The binder covers a mostly helical surface of an anti-sigma factor antagonist from Streptosporangium, where leucine, methionine and tyrosine side chains lie alongside polar residues and arginines. The binder is a nanobody, and residues are numbered sequentially along each chain, not by an antibody scheme. All structures here are computed, and effects on binding are predicted from them, not measured.

Target sequence: MSDIPNNSGFHVRADTRGRCTTLHAAGALDYGSSPLLKEQTDAVLEAMDHPRLVIDLTEVTFCDSTGYGVLMYALTHVRRLAGTLILVGTSAVMRQRLNRLGVGELFDTRSTVEEAINAFPAPG

Starting nanobody: EVQLVESGGGLVQPGGSLRLSCAASGFNLGSSVMSWVRQAPGKGLEWVADIVGIGNFKYYVDSVKGRFTISRDNAKKSLYLQMNSLRAEDTAVYYCARFDLRSKSPNAYDHRGQGTLVTVSS

Predicted starting complex, target first:
Amino acid sequence: MSDIPNNSGFHVRADTRGRCTTLHAAGALDYGSSPLLKEQTDAVLEAMDHPRLVIDLTEVTFCDSTGYGVLMYALTHVRRLAGTLILVGTSAVMRQRLNRLGVGELFDTRSTVEEAINAFPAPG
Amino acid sequence: EVQLVESGGGLVQPGGSLRLSCAASGFNLGSSVMSWVRQAPGKGLEWVADIVGIGNFKYYVDSVKGRFTISRDNAKKSLYLQMNSLRAEDTAVYYCARFDLRSKSPNAYDHRGQGTLVTVSS
């Protein structure tokens, strides 16, 4: 996966380690930029059954309703494939908004990408 | 008891339109993730569209974007799929399904109806 800086100031970098892919998002996650994150998520979902996906939000500076929508999309579709989604670097504002949406407890969140990678279930 | 009943399928020419309906009972439709999925003859199940109750977000598989629209009417407890510009490859049994985000089980559609057949043929 490559960086796709198609929206000024927002980009996503993909990093795959074994069966786990991390999407490092940076910038404002909004109406104009959320398609980039969705596209990168779709690529992970197409690559394998039971995807192991980390979305690193540490460098996300802003997230509006469409940004939260794409996170819900990712969760729904990773779970549809019996995979696991872990979020890294959620801000207090993001956590509050996810809780207000009634879905905060559905997301597994970790402080670092390394913690997230180590949190996936061992291969059977 | 959760029940989902699809209707509105039929035979249609390429380029035509159909509207599928799903009557839902036994749960709160407006707070659920609802999906349309389809199965073409001899193929596996393919996700087509979602509507997420919180935020009312709608998502589609790329092959139907711009042609299909998912919607719901919470007062009538109904989910809909408006299908325009139909193609032969849209031929399938269409199911409405509820997706349980709290489930850890594979393929976490916890309920699916009996399906309605859409045939797109000259």

At the start, the nanobody's CDR2 lies against target G69, M72 and Y73, while CDR3 meets target T76, R79, R80 and L106. Each variant is made from, and compared with, the parent sequence, meaning the best design so far.

## Variant 1

What does P106->V/N107->Q do in CDR3?

Prediction: The modelled interface is about as good as before. Valine rests against target A82 just as proline does, suggesting that either small nonpolar residue can serve here. Glutamine gives up only asparagine's marginal contact with target R80. The parent sequence stays.

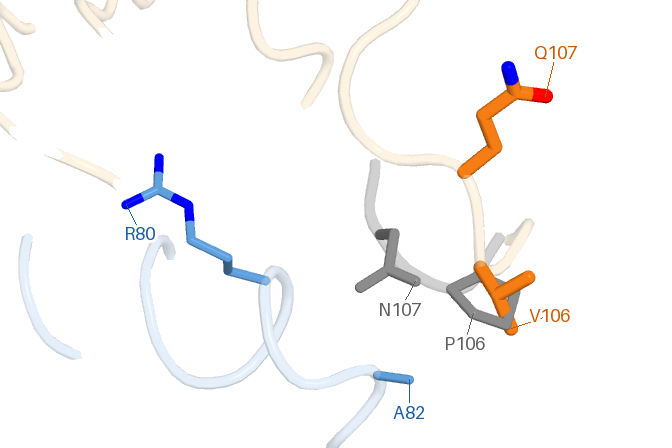
P106->V/N107->Q near target R80 and A82, with old side chains in gray, new ones in orange and target residues in blue. Each close-up shows one of several predicted models, with close polar atoms joined by dashes; the discussion ignores those that don't recur across predictions.

## Variant 2

How does the CDR3 pair L101->I/R102->Y fare?

Prediction: Predicted affinity decreases. In the parent sequence, binder L101 sits against target L75, T76 and L106, while binder R102 touches that same L106 and forms a salt bridge with target E105. The variant cannot be placed reliably and is dropped. Altered shape or lost charge could be responsible.

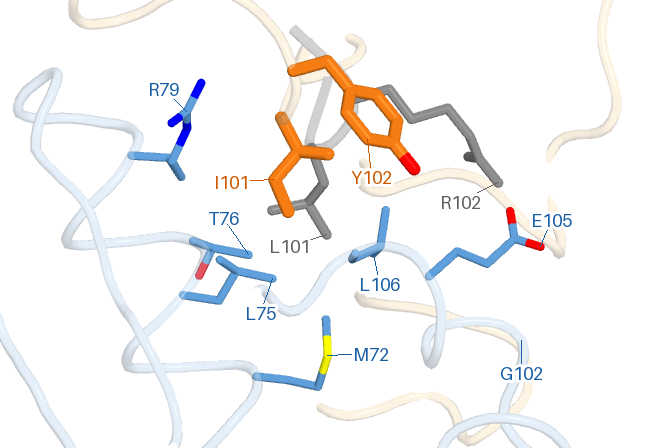
L101->I/R102->Y with target residues including L75, T76, E105 and L106.

## Variant 3

What follows when K104->D/N107->D puts two aspartates into CDR3?

Prediction: The modelled interface improves. Binder K104 and N107 only graze target R79 and R80, respectively. Afterwards D104 has no persistent contact, but D107 forms a salt bridge with R80. A more negative loop plausibly suits these arginines, though neither mutation is tested alone.

Elsewhere, binder V52, I54 and F57 gain contacts with target Y73, G69 and K38, respectively, while binder W47 and D50 lose target H77 and binder Y59 loses K38. Both mutations enter the parent sequence.

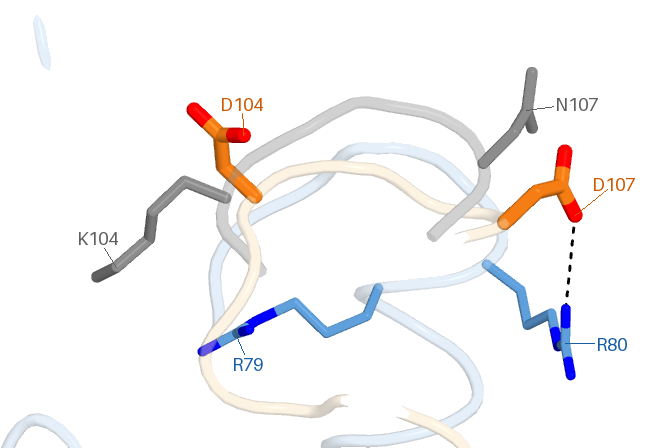
K104->D/N107->D beside target R79 and R80.

## Variant 4

What is the effect of N56->S/S105->K, in CDR2 and CDR3?

Prediction: This variant is predicted to bind far worse and is discarded. Neither original residue holds a steady contact with the target, and the variant has no dependable pose, so the contacts do not explain the loss.

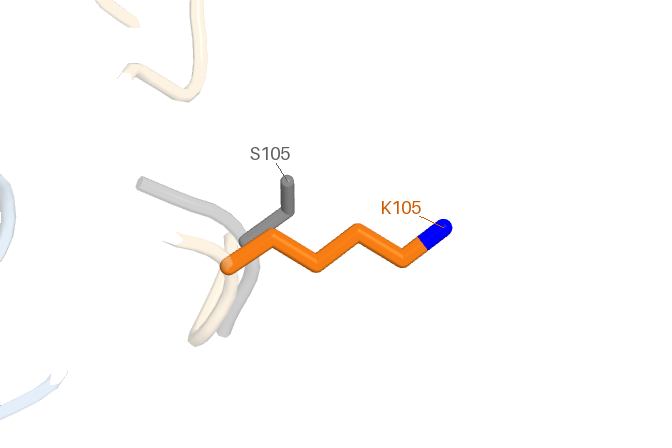
S105->K, with no target residue close enough to draw.

## Variant 5

How does the design respond to D50->K/Y59->R/S103->T, spanning CDR2 and CDR3?

Prediction: The modelled interface deteriorates. In the parent sequence, binder D50 forms a salt bridge with target R80, and binder Y59 lies against target Y73 and H77, hydrogen bonding to the latter. Binder S103 has a backbone hydrogen bond with target R79.

The variant docks differently: K50 meets target L101, R59 reaches target V103 and the backbone of G102, and T103 brushes target R100. Added positive charge near R80 may disfavor the original arrangement. The mutations are not kept.

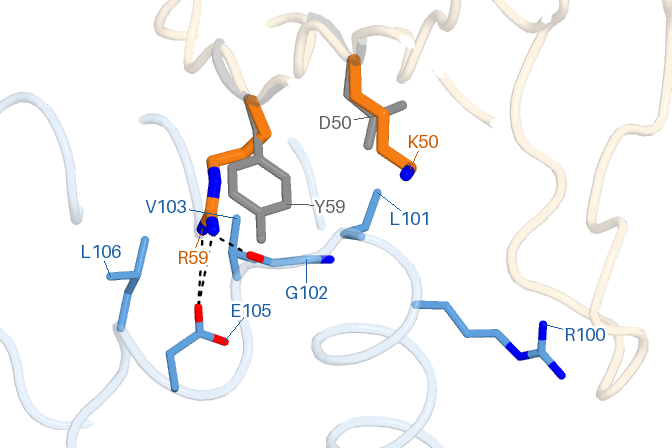
Y59->R and D50->K near target L101, G102 and V103, with the old binder laid onto the new pose.

## Variant 6

What comes of F99->L/S105->R/A108->P in CDR3?

Prediction: Predicted affinity is essentially unchanged. The smaller L99 keeps phenylalanine's contacts with target T76 and R79 but loses R80. Two previously unengaged binder positions join in, with P108 touching R80 and R105 making a backbone hydrogen bond to R79.

The pose shifts, and among other changes binder D50 and I54 gain hydrogen bonds to target T76 and L101, while binder S35 loses one to R80. Gains and losses appear to cancel, and the parent sequence stands.

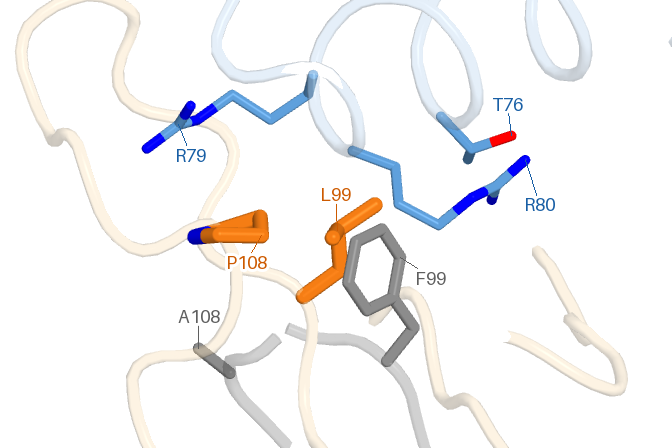
F99->L and A108->P with target T76, R79 and R80.

## Variant 7

What happens with G55->Y in CDR2?

Prediction: Predicted affinity decreases sharply. Binder G55 skims target S65, T66 and G69, and with tyrosine no reliable complex emerges. There may be too little room for a ring, or the loop may need glycine's backbone freedom. Glycine stays.

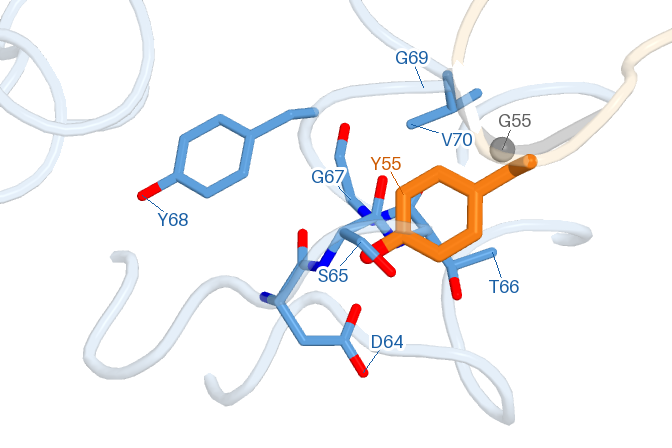
G55->Y laid onto the earlier design's pose, near target S65, T66 and G69.

## Variant 8

How does R102->Q, alone in CDR3, affect the design?

Prediction: The modelled interface deteriorates greatly. In the parent sequence, binder R102 leans on target L106, whereas the glutamine variant has no trustworthy placement. Arginine's long side chain or its charge, with target E105 nearby, may be what matters. Arginine is retained.

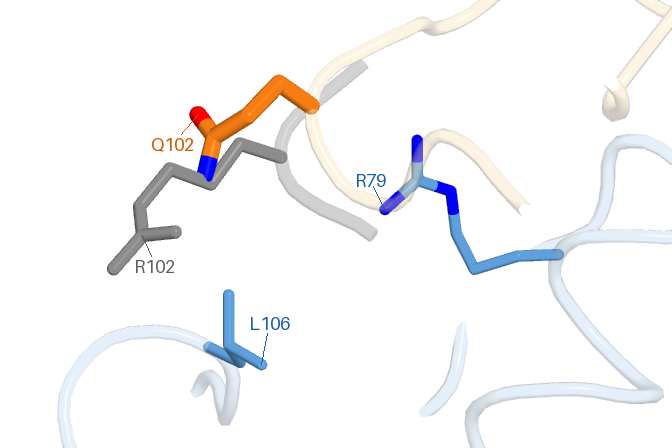
R102->Q with target R79 and L106.

## Variant 9

What does F99->Q/R102->I/D107->Q in CDR3 bring?

Prediction: The design is predicted to bind far worse and is set aside. It replaces the ring lying against target T76, R79 and R80, the arginine touching target L106, and the aspartate paired with R80. No convincing pose results, and the loss cannot be assigned to one mutation.

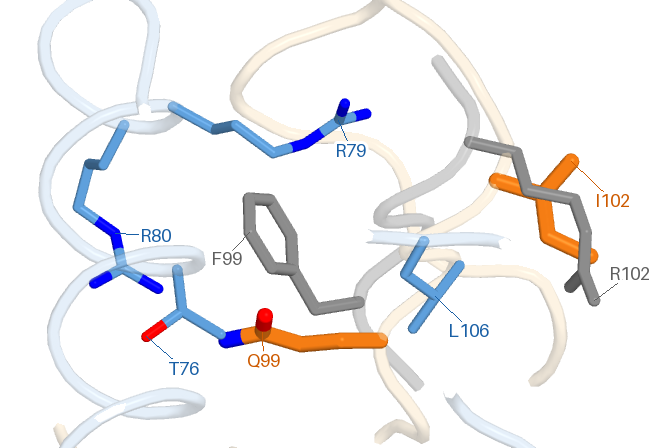
F99->Q and R102->I near target T76, R79, R80 and L106.

## Variant 10

What is the result of V33->A in CDR1?

Prediction: There is a large decrease in predicted affinity. Binder V33 only lightly touches target M72 and T76, yet the alanine variant cannot be docked with confidence. Such faint contacts hardly explain this, though valine might support the neighboring loops. It stays in place.

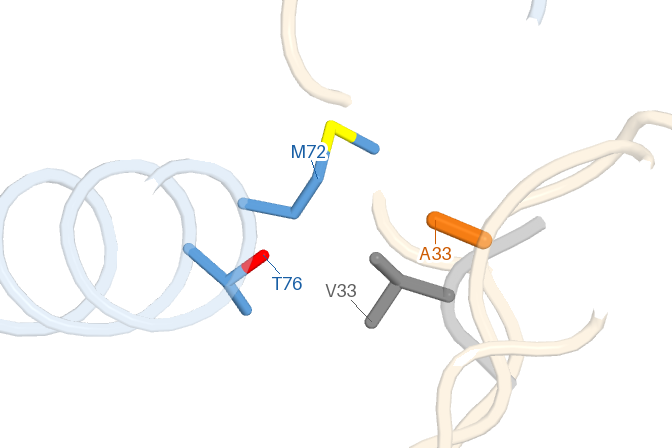
V33->A beside target M72 and T76.

## Variant 11

How does I54->L/F99->D, in CDR2 and CDR3, compare with the parent sequence?

Prediction: It is predicted to bind much worse and is not kept. Binder I54 fits against target Y68, G69, L101 and V103, and binder F99 against target T76, R79 and R80. The variant's pose is uncertain. Aspartate complements arginine in charge but probably cannot replace a broad ring, and leucine's different branching may also contribute.

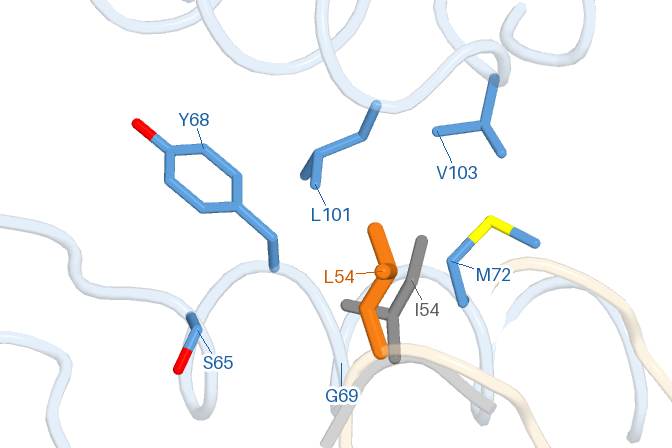
I54->L laid onto the earlier design's pose, near target Y68, G69, L101 and V103.

## Variant 12

What does S31->T do in CDR1?

Prediction: Predicted affinity increases. Threonine keeps the hydroxyl and adds a methyl group near the nonpolar target residues L101 and V103. Both serine and threonine merely brush them, so the contacts show no clear cause. T31 joins the parent sequence.

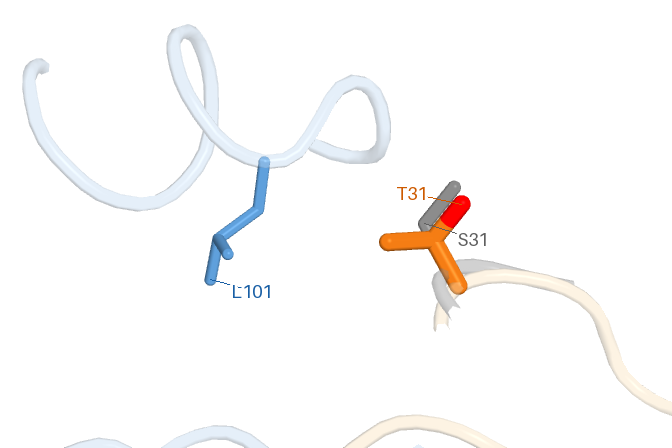
S31->T beside target L101.

## Variant 13

What follows from G30->I/D104->Y/S105->D, in CDR1 and CDR3?

Prediction: The modelled interface improves. Binder D104 scarcely reaches target R79, whereas Y104 lies against it, and aromatic rings generally pair well with arginine. Binder positions 30 and 105 have no steady contact before or after. Tyrosine offers the visible explanation, but the other mutations could act through loop shape or charge. All three carry forward.

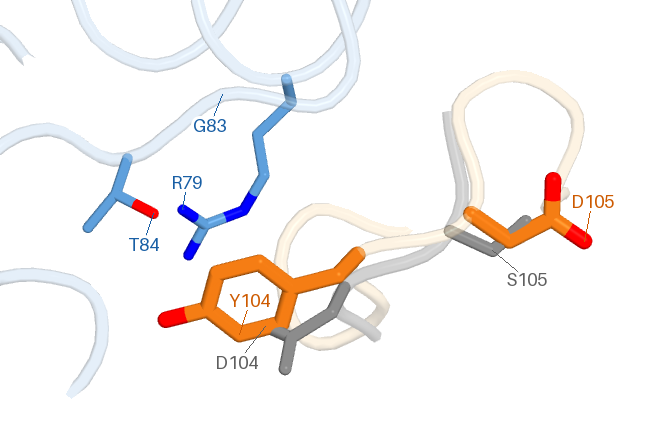
D104->Y and S105->D near target R79, G83 and T84.

## Variant 14

How does N56->G/D107->N, in CDR2 and CDR3, turn out?

Prediction: The variant is predicted to bind better and becomes the parent sequence. Binder position 56 makes no steady contact in either form. By now binder D107 only grazes target R80, as does the restored asparagine, so no salt bridge is sacrificed. The contacts leave the gain unexplained, although glycine might ease the CDR2 turn.

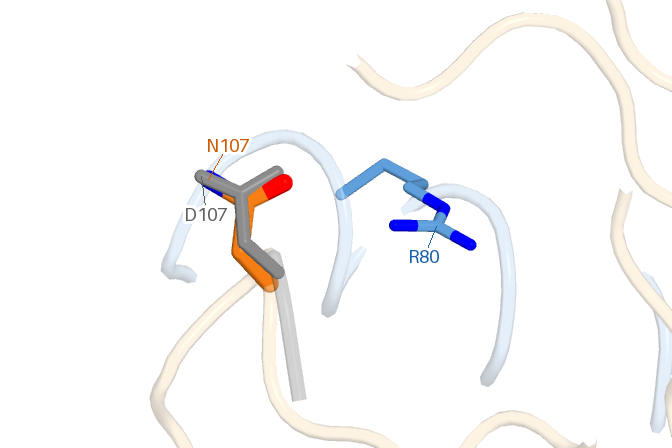
D107->N beside target R80.

## Variant 15

What is the effect of Y109->R in CDR3?

Prediction: Predicted affinity decreases steeply. Binder Y109 both rests against target R80 and hydrogen bonds to it, and the variant has no reliable pose. Exchanging this ring for a like charge probably repels R80. Tyrosine is kept.

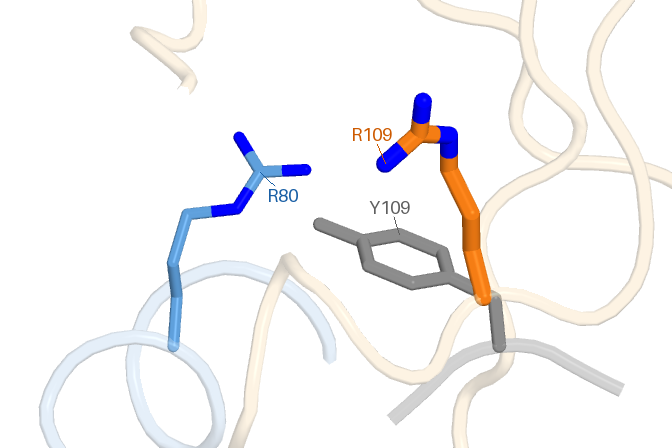
Y109->R beside target R80.

## Variant 16

What happens with D50->L/K58->Q in CDR2?

Prediction: The modelled interface deteriorates severely. Binder D50 touches target T76 and forms a salt bridge with target R80, while binder K58 only skims target K38 and Y73. The variant cannot be positioned with confidence and is dropped. Leucine's inability to pair with R80 is the likelier cause, though the mutations are not separated.

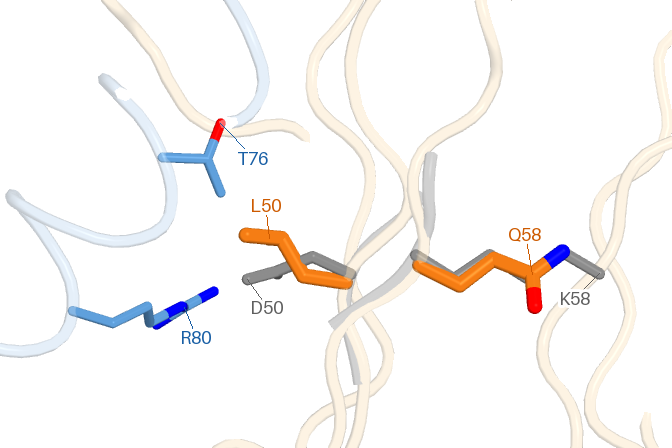
D50->L/K58->Q laid onto the earlier design's pose, near target T76 and R80.

## What the target favors

The best design is variant 14, which has a confidently modelled interface and is predicted to bind far better than the start. Its net mutations are G30->I/S31->T/N56->G/K104->Y/S105->D.

Final nanobody: EVQLVESGGGLVQPGGSLRLSCAASGFNLITSVMSWVRQAPGKGLEWVADIVGIGGFKYYVDSVKGRFTISRDNAKKSLYLQMNSLRAEDTAVYYCARFDLRSYDPNAYDHRGQGTLVTVSS

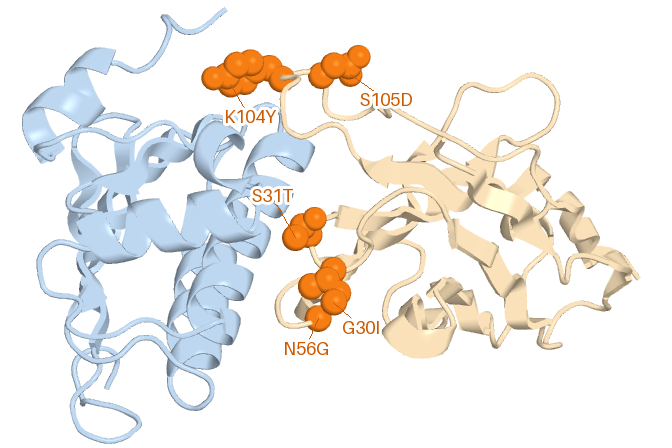
The final complex, with the target in pale blue, the binder in pale orange and side chains that differ from the start as orange spheres.

The predictions favor surrounding target R79 and R80 with aromatic rings and polar partners. Binder F99, Y104 and Y109 supply rings, D50 supplies a salt bridge, and S35 and Y109 supply hydrogen bonds. Backbone hydrogen bonds involving binder L101, S103 and P106 add to this network.

Next to it, they favor nonpolar and aromatic coverage. Binder V52, I54, F57 and Y59 cover the target helix around G69, M72, Y73 and H77, while binder L101 and R102 meet target L106. Every variant replacing that arginine fares worse.

The predictions argue against positive side chains facing target R80, losing the acid at binder position 50, or adding bulk at binder G55. At binder position 99, leucine is tolerated in combination, whereas both variants with a polar residue do far worse. Lightly contacting positions deserve care too, since the predictions prefer threonine to serine at binder position 31 and strongly prefer valine to alanine at 33.